The target is L-rhamnose 1-epimerase: MRRVAQVIGLRPGKAAEYRELHRAVPGPVLDRLRRSHIANYSIHLLGDRLFSYFEYHGEDLAADLALMADDPATQEWWRLTAPCQRPVDEAGPGAWWASGEQVFLME

The starting binder is a nanobody, numbered sequentially along its chain: EVQLVESGGGLVQPGGSLRLSCAASGFNFEFYLMSWVRQAPGKGLEWVATIDLFGDRKDYVDSVQGRFTISRDNAKKSLYLQMNSLRAEDTAVYYCARLLKYDNEDPLDFDKRGQGTLVTVSS

A model of the two together, with the target as the first chain:
Amino acid sequence: MRRVAQVIGLRPGKAAEYRELHRAVPGPVLDRLRRSHIANYSIHLLGDRLFSYFEYHGEDLAADLALMADDPATQEWWRLTAPCQRPVDEAGPGAWWASGEQVFLME
Amino acid sequence: EVQLVESGGGLVQPGGSLRLSCAASGFNFEFYLMSWVRQAPGKGLEWVATIDLFGDRKDYVDSVQGRFTISRDNAKKSLYLQMNSLRAEDTAVYYCARLLKYDNEDPLDFDKRGQGTLVTVSS
């Protein structure tokens, strides 16, 4: 199992829209996340940043992320959420969400 | 079928310019960060440039900063690289590569690339 923590920025004026979108995430989007072995997925908003956390229980995260990217329901969802987001300056080249290094764990 | 087809390479003199294109098909181009990577003769892959989903953030390797411009047109499913002030060390096969939205921060860890287009900078 892998613990994944990430951060992305919000575009100016998009926080209220982002909150509203997540009041009722479509069932098929949640189903795709489950089929990609993602659990305990949360997104926290503070200021102009979003902090996500999830636990991955699969065998090949890259393959499961590729299945999400090919999923029509997820693509329709991303057409709504991606325009609200922007990468943080700390994100390396090739990152939409910037990944954090785990520096402490208490189970 | 996912396809990435590069074009626009050729022979050019030092100081010259070229514009590379990449035509994408078989996937929703708008949901992938895109990169140009290159391979000089006898060398490994080198990352050149990356562009985010909407073209707002662009990143370049130091050696091409200020000379190359990456751009995209999501409606045409196309990626571009404008290369100005070309130098002999820019000689390479240039590849268009797609990156997953949730992928790691390594721009050389792409999931698909094209067959490449050769750029030769020589007097």
């Amino acid at each position: 199992m892998r613990r994944v923590a990430q951060v992305i920025g919000l575009r100016p004026g998009k926080a209220a829209e982002y909150r509203e979108l997540h009041r009722a995430v479509p069932g098929p989007v949640l189903d795709r996340l489950r089929r990609s072995h993602i659990a305990n997925y949360s997104i926290h908003l503070l200021g102009d940043r979003l902090f996500s956390y999830f636990e991955y229980h699969g065998e090949d995260l890259a393959a499961d992320l590729a299945l999400m990217a090919d999923d029509p329901a997820t693509q329709e969802w991303w057409r709504l959420t991606a325009p609200c987001q922007r990468p943080v300056d700390e994100a390396g080249p090739g990152a939409w969400w910037a990944s954090g290094e785990q520096v402490f764990l208490m189970e | 079928e996912v396809q990435l087809v590069e074009s626009g390479g050729g022979l050019v003199q030092p100081g010259g310019s070229l514009r590379l294109s990449c035509a994408a098909s078989g996937f929703n181009f708008e949901f992938y960060l895109m990169s140009w990577v290159r391979q000089a003769p006898g060398k490994g892959l080198e990352w050149v440039a990356t562009i985010d989903l909407f073209g707002d953030r662009k990143d370049y390797v130091d050696s091409v900063q200020g000379r190359f411009t990456i751009s995209r047109d999501n409606a045409k499913k196309s990626l571009y690289l404008q290369m100005n002030s070309l130098r002999a060390e820019d000689t390479a096969v240039y590849y268009c590569a797609r990156l997953l939205k949730y992928d790691n921060e390594d721009p050389l860890d792409f999931d698909k690339r094209g067959q490449g287009t050769l750029v030769t900078v020589s007097s």

Every structure here, and every verdict on whether a swap helps, hurts or leaves binding alone, is computed rather than measured.

## Trial 1: D103Y

D103Y, in the binder's CDR3 loop, leaves predicted binding about the same. The aspartate has no stable partner, whereas tyrosine hydrogen-bonds to target R2 and rests against R2, L61 and L65. These contacts bring no clear benefit, so the starting design remains the parent sequence.

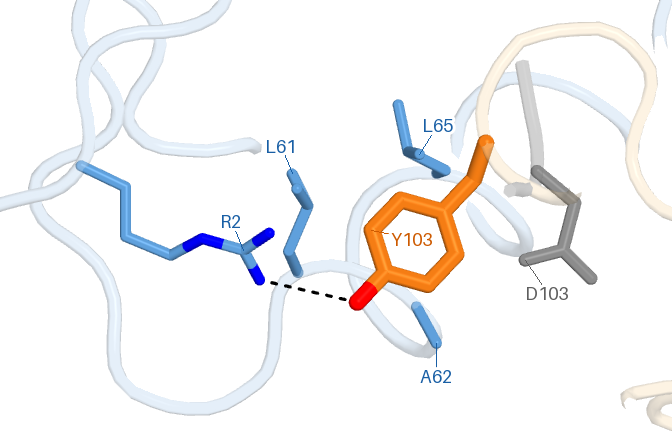
D103Y beside target R2, L61, A62 and L65, with the old side chain gray, the new one orange and target residues blue. The close-ups each come from a single predicted structure, whose polar contacts are dashed; the discussion ignores those that don't recur across predictions.

## Trial 2: F54D

With F54D in CDR2, predicted binding is far weaker. The phenylalanine lies against target A82, P83 and W96, while the aspartate variant cannot be placed reliably. A small, charged group probably suits this nonpolar patch poorly.

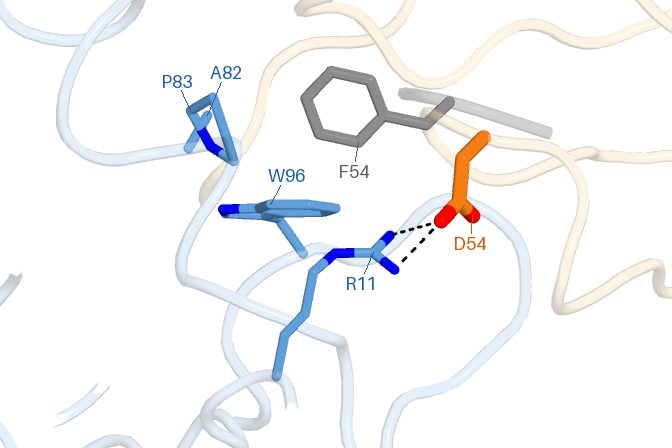
F54D with target R11, A82, P83 and W96.

## Trial 3: N104Q

The CDR3 swap N104Q makes little difference to predicted affinity. Asparagine only grazes target G94, and the longer glutamine hydrogen-bonds to the backbone and side chain of target S99. Those bonds may simply replace bonds to water. The swap is not kept.

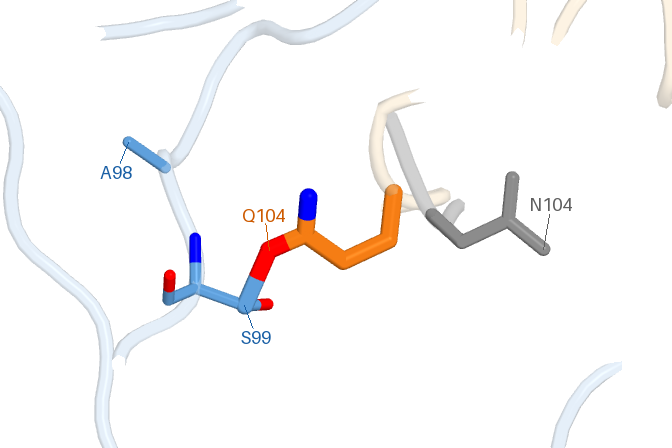
N104Q near target A98 and S99.

## Trial 4: R57I

R57I, in CDR2, is predicted to bind far worse. Arginine hydrogen-bonds to the target backbone at V88 and A91 and leans on A91. Isoleucine's side chain cannot donate such bonds, which may be why no convincing binding position emerges.

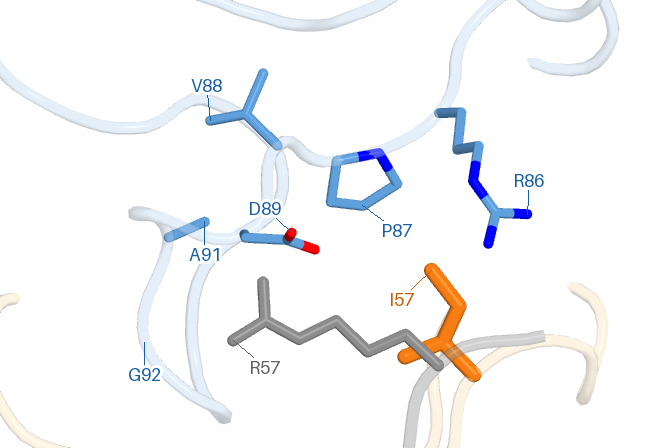
R57I along the target stretch from R86 to G92.

## Trial 5: L33I+D56E+L100N+K101I

Predicted affinity increases with L33I+D56E+L100N+K101I, which becomes the parent sequence. Binder I33 keeps target G94 and W96 but loses A95, and E56 preserves the salt bridge to target R11. N100 touches target A69 in place of A62 and A66, while I101 meets target W78 and W96 as lysine did.

Nearby, binder Y102 gains contact with target M68 and a hydrogen bond to W78, though some packing around target P93 and G94 is lost. An uncharged residue may suit the tryptophans better, but no single swap can take the credit.

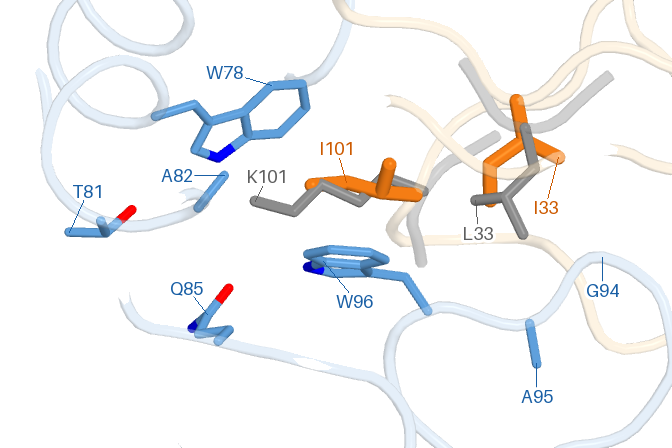
K101I and L33I among target residues including W78, G94, A95 and W96.

## Trial 6: Y102F

Y102F is predicted to bind about as well as the parent sequence and is set aside. The ring still contacts target L65, M68 and W78. Removing the hydroxyl costs the hydrogen bond to W78, which apparently contributes little.

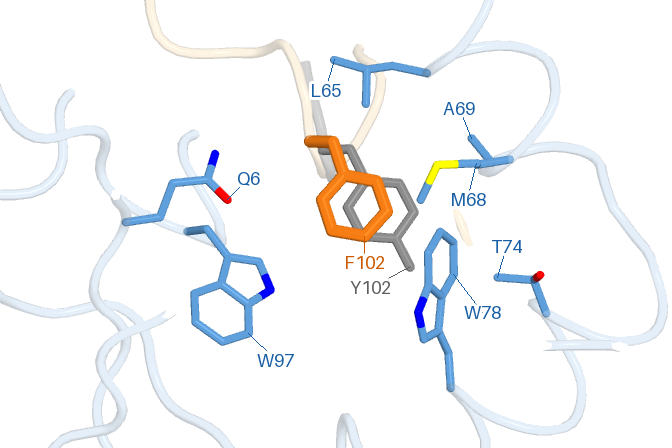
Y102F with target residues including L65, M68 and W78.

## Trial 7: F31S+T50Y+L53Y+R57T

Under F31S+T50Y+L53Y+R57T, predicted affinity decreases sharply. Binder S31 holds target Q75 but gives up W78 and R79, which Y53 now contacts instead of W96. Binder Y50 reaches target R11, P87 and W96, and T57 touches R11 without arginine's backbone bonds.

The nanobody shifts, and its E30 loses the salt bridge to target R79. The new contacts seem a poor trade, although the blame cannot be divided among the swaps.

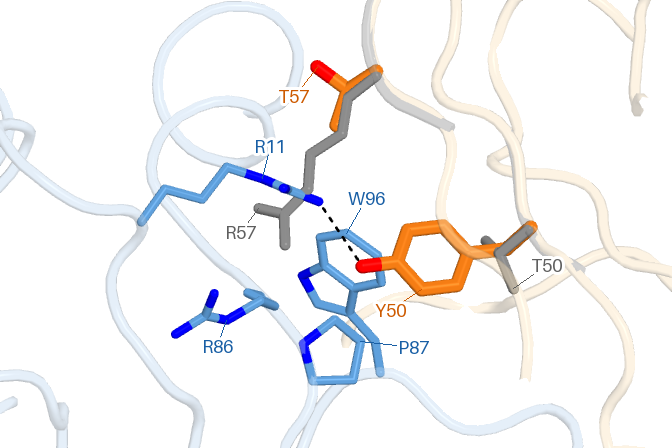
T50Y and R57T with target R11, R86, P87 and W96, the old binder overlaid on the new pose.

## Trial 8: F54L

F54L makes the nanobody less likely to bind, by the model. Leucine only brushes target R11, A82 and P83, where phenylalanine sits against A82, P83 and W96. Alongside F54D, this suggests that being nonpolar is not enough: the ring's size and shape matter too.

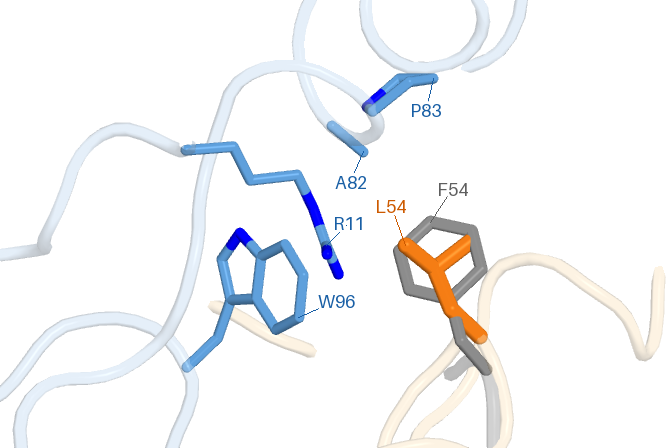
F54L beside target R11, A82, P83 and W96.

## Trial 9: D103Y

On the current parent sequence, D103Y gives stronger predicted binding and is carried forward. Aspartate touches target A62 and L65 here, and tyrosine only A62, so the contacts do not explain the gain. The same swap was neutral in trial 1, suggesting that its value depends on the surrounding sequence.

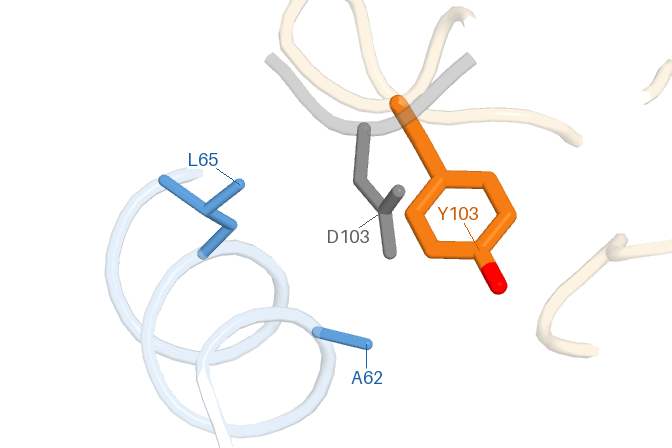
D103Y next to target A62 and L65.

## Trial 10: Y102F

With Y103 in place, Y102F is predicted to bind better and joins the parent sequence. The ring keeps target L65 and M68, leaves W78, and reaches the target's L33, I38, Y41 and F54. Without a hydroxyl to bury, it plausibly settles more easily into this hydrophobic pocket.

Binder N100 also moves from target A69 to L65, hydrogen-bonding to its backbone, and Y103 picks up target V4. Only D103Y separates this trial from trial 6, so the neighboring rings appear to cooperate.

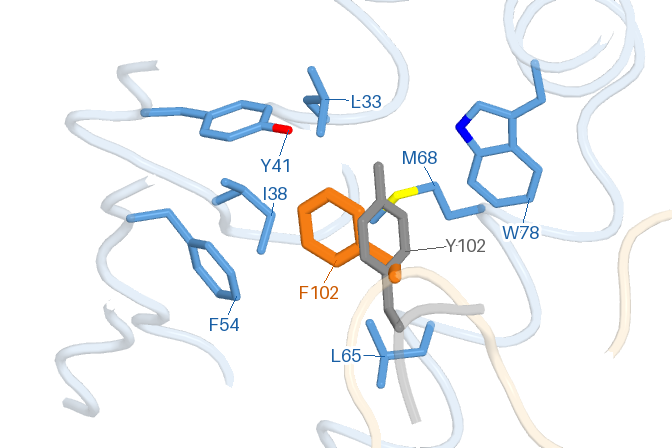
Y102F amid target L33, I38, Y41, F54, L65, M68 and W78.

## Trial 11: I33L+N100F+I101P+F102M

Predicted binding is much weaker with I33L+N100F+I101P+F102M. Binder M102 lies against target W78 and W96 instead of filling the pocket, while P101 leaves those tryptophans for target L65 and A69. Binder F100 loses the backbone bond to L65, and binder L33 lacks the W96 contact. Proline's rigidity may reshape the loop, but its effect is not isolated.

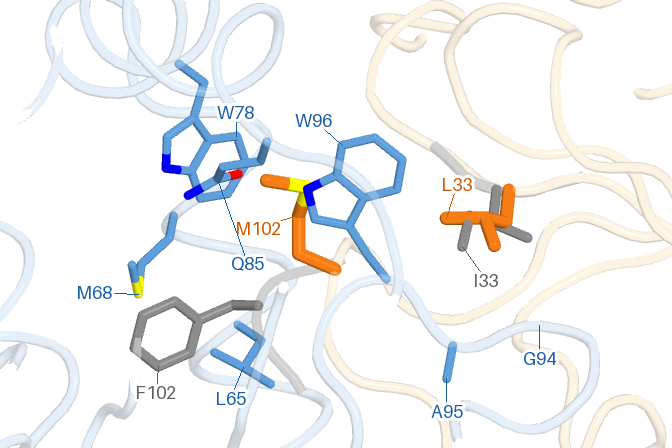
F102M and I33L with target residues including L65, M68, W78 and W96.

## Trial 12: Y32D

The CDR1 swap Y32D lowers predicted affinity. Tyrosine covers target A69, whereas aspartate finds no lasting contact, and binder R57 loses its bond to target V88. A new salt bridge from binder R98 to target D70, and contact between binder D111 and target A66, apparently fail to compensate.

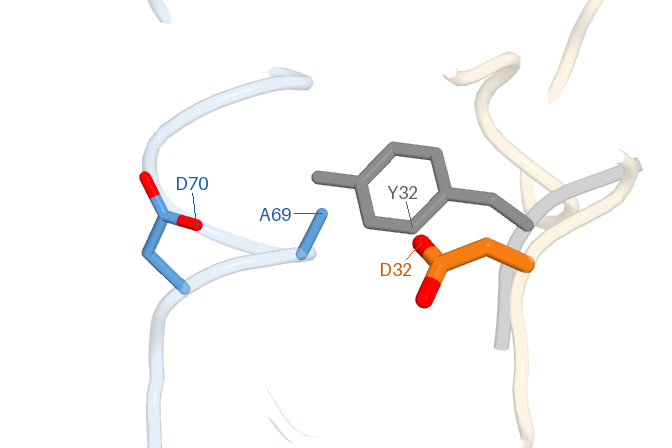
Y32D near target A69 and D70.

## Trial 13: D52A+F54L+R57N+F102I

D52A+F54L+R57N+F102I is far less likely to bind, by the model. The nanobody shifts, with its A52 still on target W96 but its L54 only skimming R79 and P83. Binder N57 bonds to target R11 and the Q85 backbone instead of V88 and A91. I102 contacts target L65, M68 and W78 but misses the rest of the pocket. F54L already hurts alone, and the other losses probably add to it.

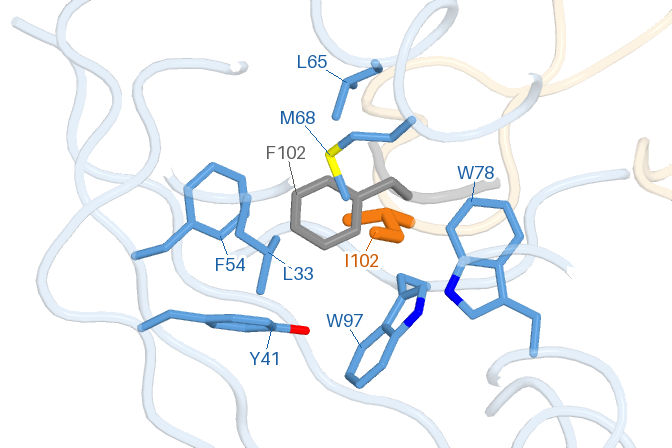
F102I with target residues including L33, Y41, F54, L65, M68 and W78.

## Trial 14: D52L+L53M+E56Q+Y103F

The nanobody is predicted to bind worse with D52L+L53M+E56Q+Y103F. Its L52 and M53 keep target W96, with L52 adding P87, and F103 keeps target V4, L61 and L65 while adding R2. However, neutral Q56 gives up the salt bridge to target R11, and binder F54 slips off target P83. Either loss could outweigh the extra packing.

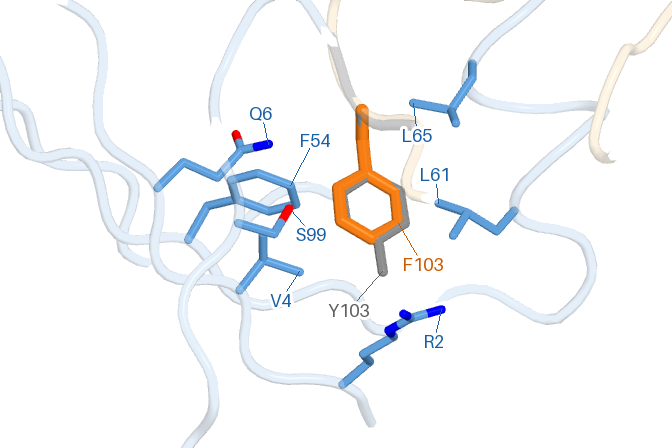
Y103F with target residues including R2, V4, L61 and L65.

## Trial 15: R57F

R57F weakens predicted binding. The ring lies against target R86, P87 and W96 but cannot make arginine's backbone bonds, and binder N28 moves from target Q75 to D70. The ring's contacts, or a new salt bridge from binder D52 to target R11, may explain why the setback is milder than with isoleucine, though the parent sequences differ.

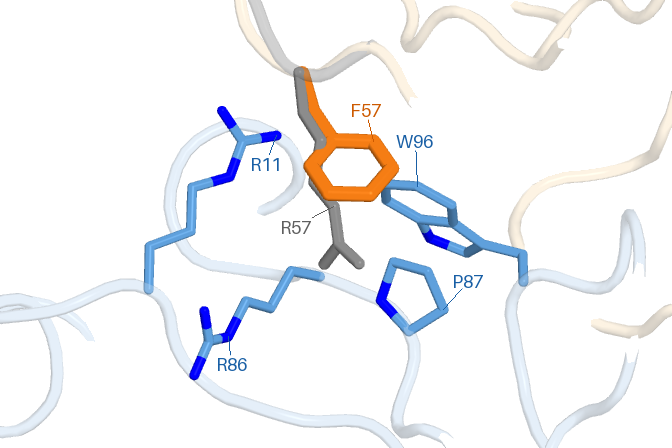
R57F with target R11, R86, P87 and W96, the old binder overlaid on the new pose.

## Trial 16: N28S

Predicted affinity holds steady with N28S in CDR1. Serine touches and hydrogen-bonds to target Q75 just as asparagine does, so either small polar residue seems adequate. The parent sequence keeps N28.

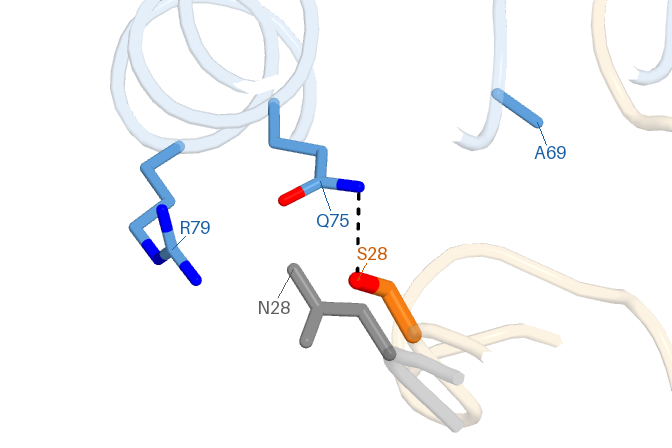
N28S beside target A69, Q75 and R79.

## Trial 17: N104F

With N104F, predicted binding is weaker. Asparagine makes only glancing contact with target G94, A95 and W97, while phenylalanine presses against G94 and A95. Binder I33, L53 and L99 lose their respective contacts with target A95, W96 and G94, suggesting that the bulky ring displaces them.

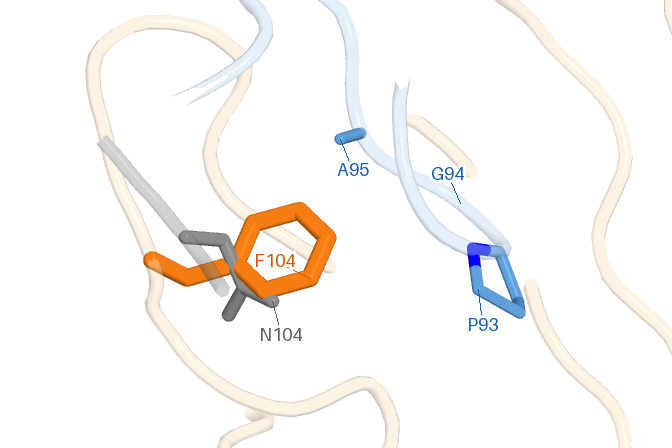
N104F against target P93, G94 and A95.

## What this target wants

The best design carries L33I+D56E+L100N+K101I+Y102F+D103Y, from trials 5, 9 and 10, and is predicted to bind far better than the start, with a confidently modelled interface.

Its sequence is: EVQLVESGGGLVQPGGSLRLSCAASGFNFEFYIMSWVRQAPGKGLEWVATIDLFGERKDYVDSVQGRFTISRDNAKKSLYLQMNSLRAEDTAVYYCARLNIFYNEDPLDFDKRGQGTLVTVSS

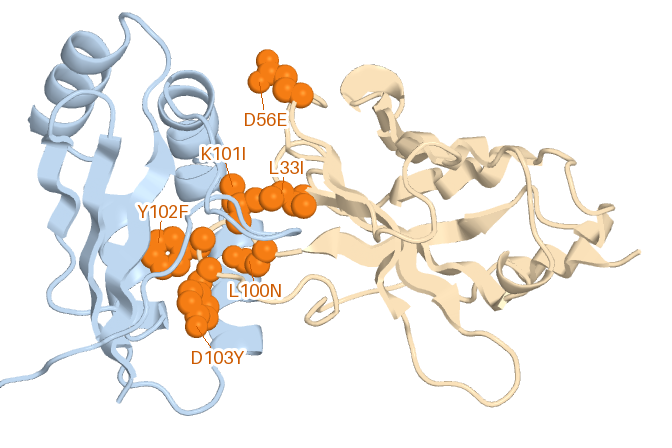
The whole final complex, with the target pale blue, the binder pale orange and side chains that differ from the start as orange spheres.

The predictions favor a hydrophobic stretch in the binder's CDR3: I101 against target W78 and W96, F102 in the pocket beside target L65 and M68, and Y103 on target V4, L61 and L65. In CDR2, they favor an aromatic ring at 54 and an arginine at 57 that bonds to the target backbone. An acid at binder position 56 facing target R11 also looks useful, though it was never changed alone. In CDR1, Y32 is worth keeping, and the best design retains E30 and F31 against target R79.

Binder positions 28 and 104 tolerate similar polar residues. The predictions argue against aspartate at 32 or 54, leucine at 54, nonpolar replacements for R57 and a bulky ring at 104. They also favor retrying a neutral swap once its neighbors have changed.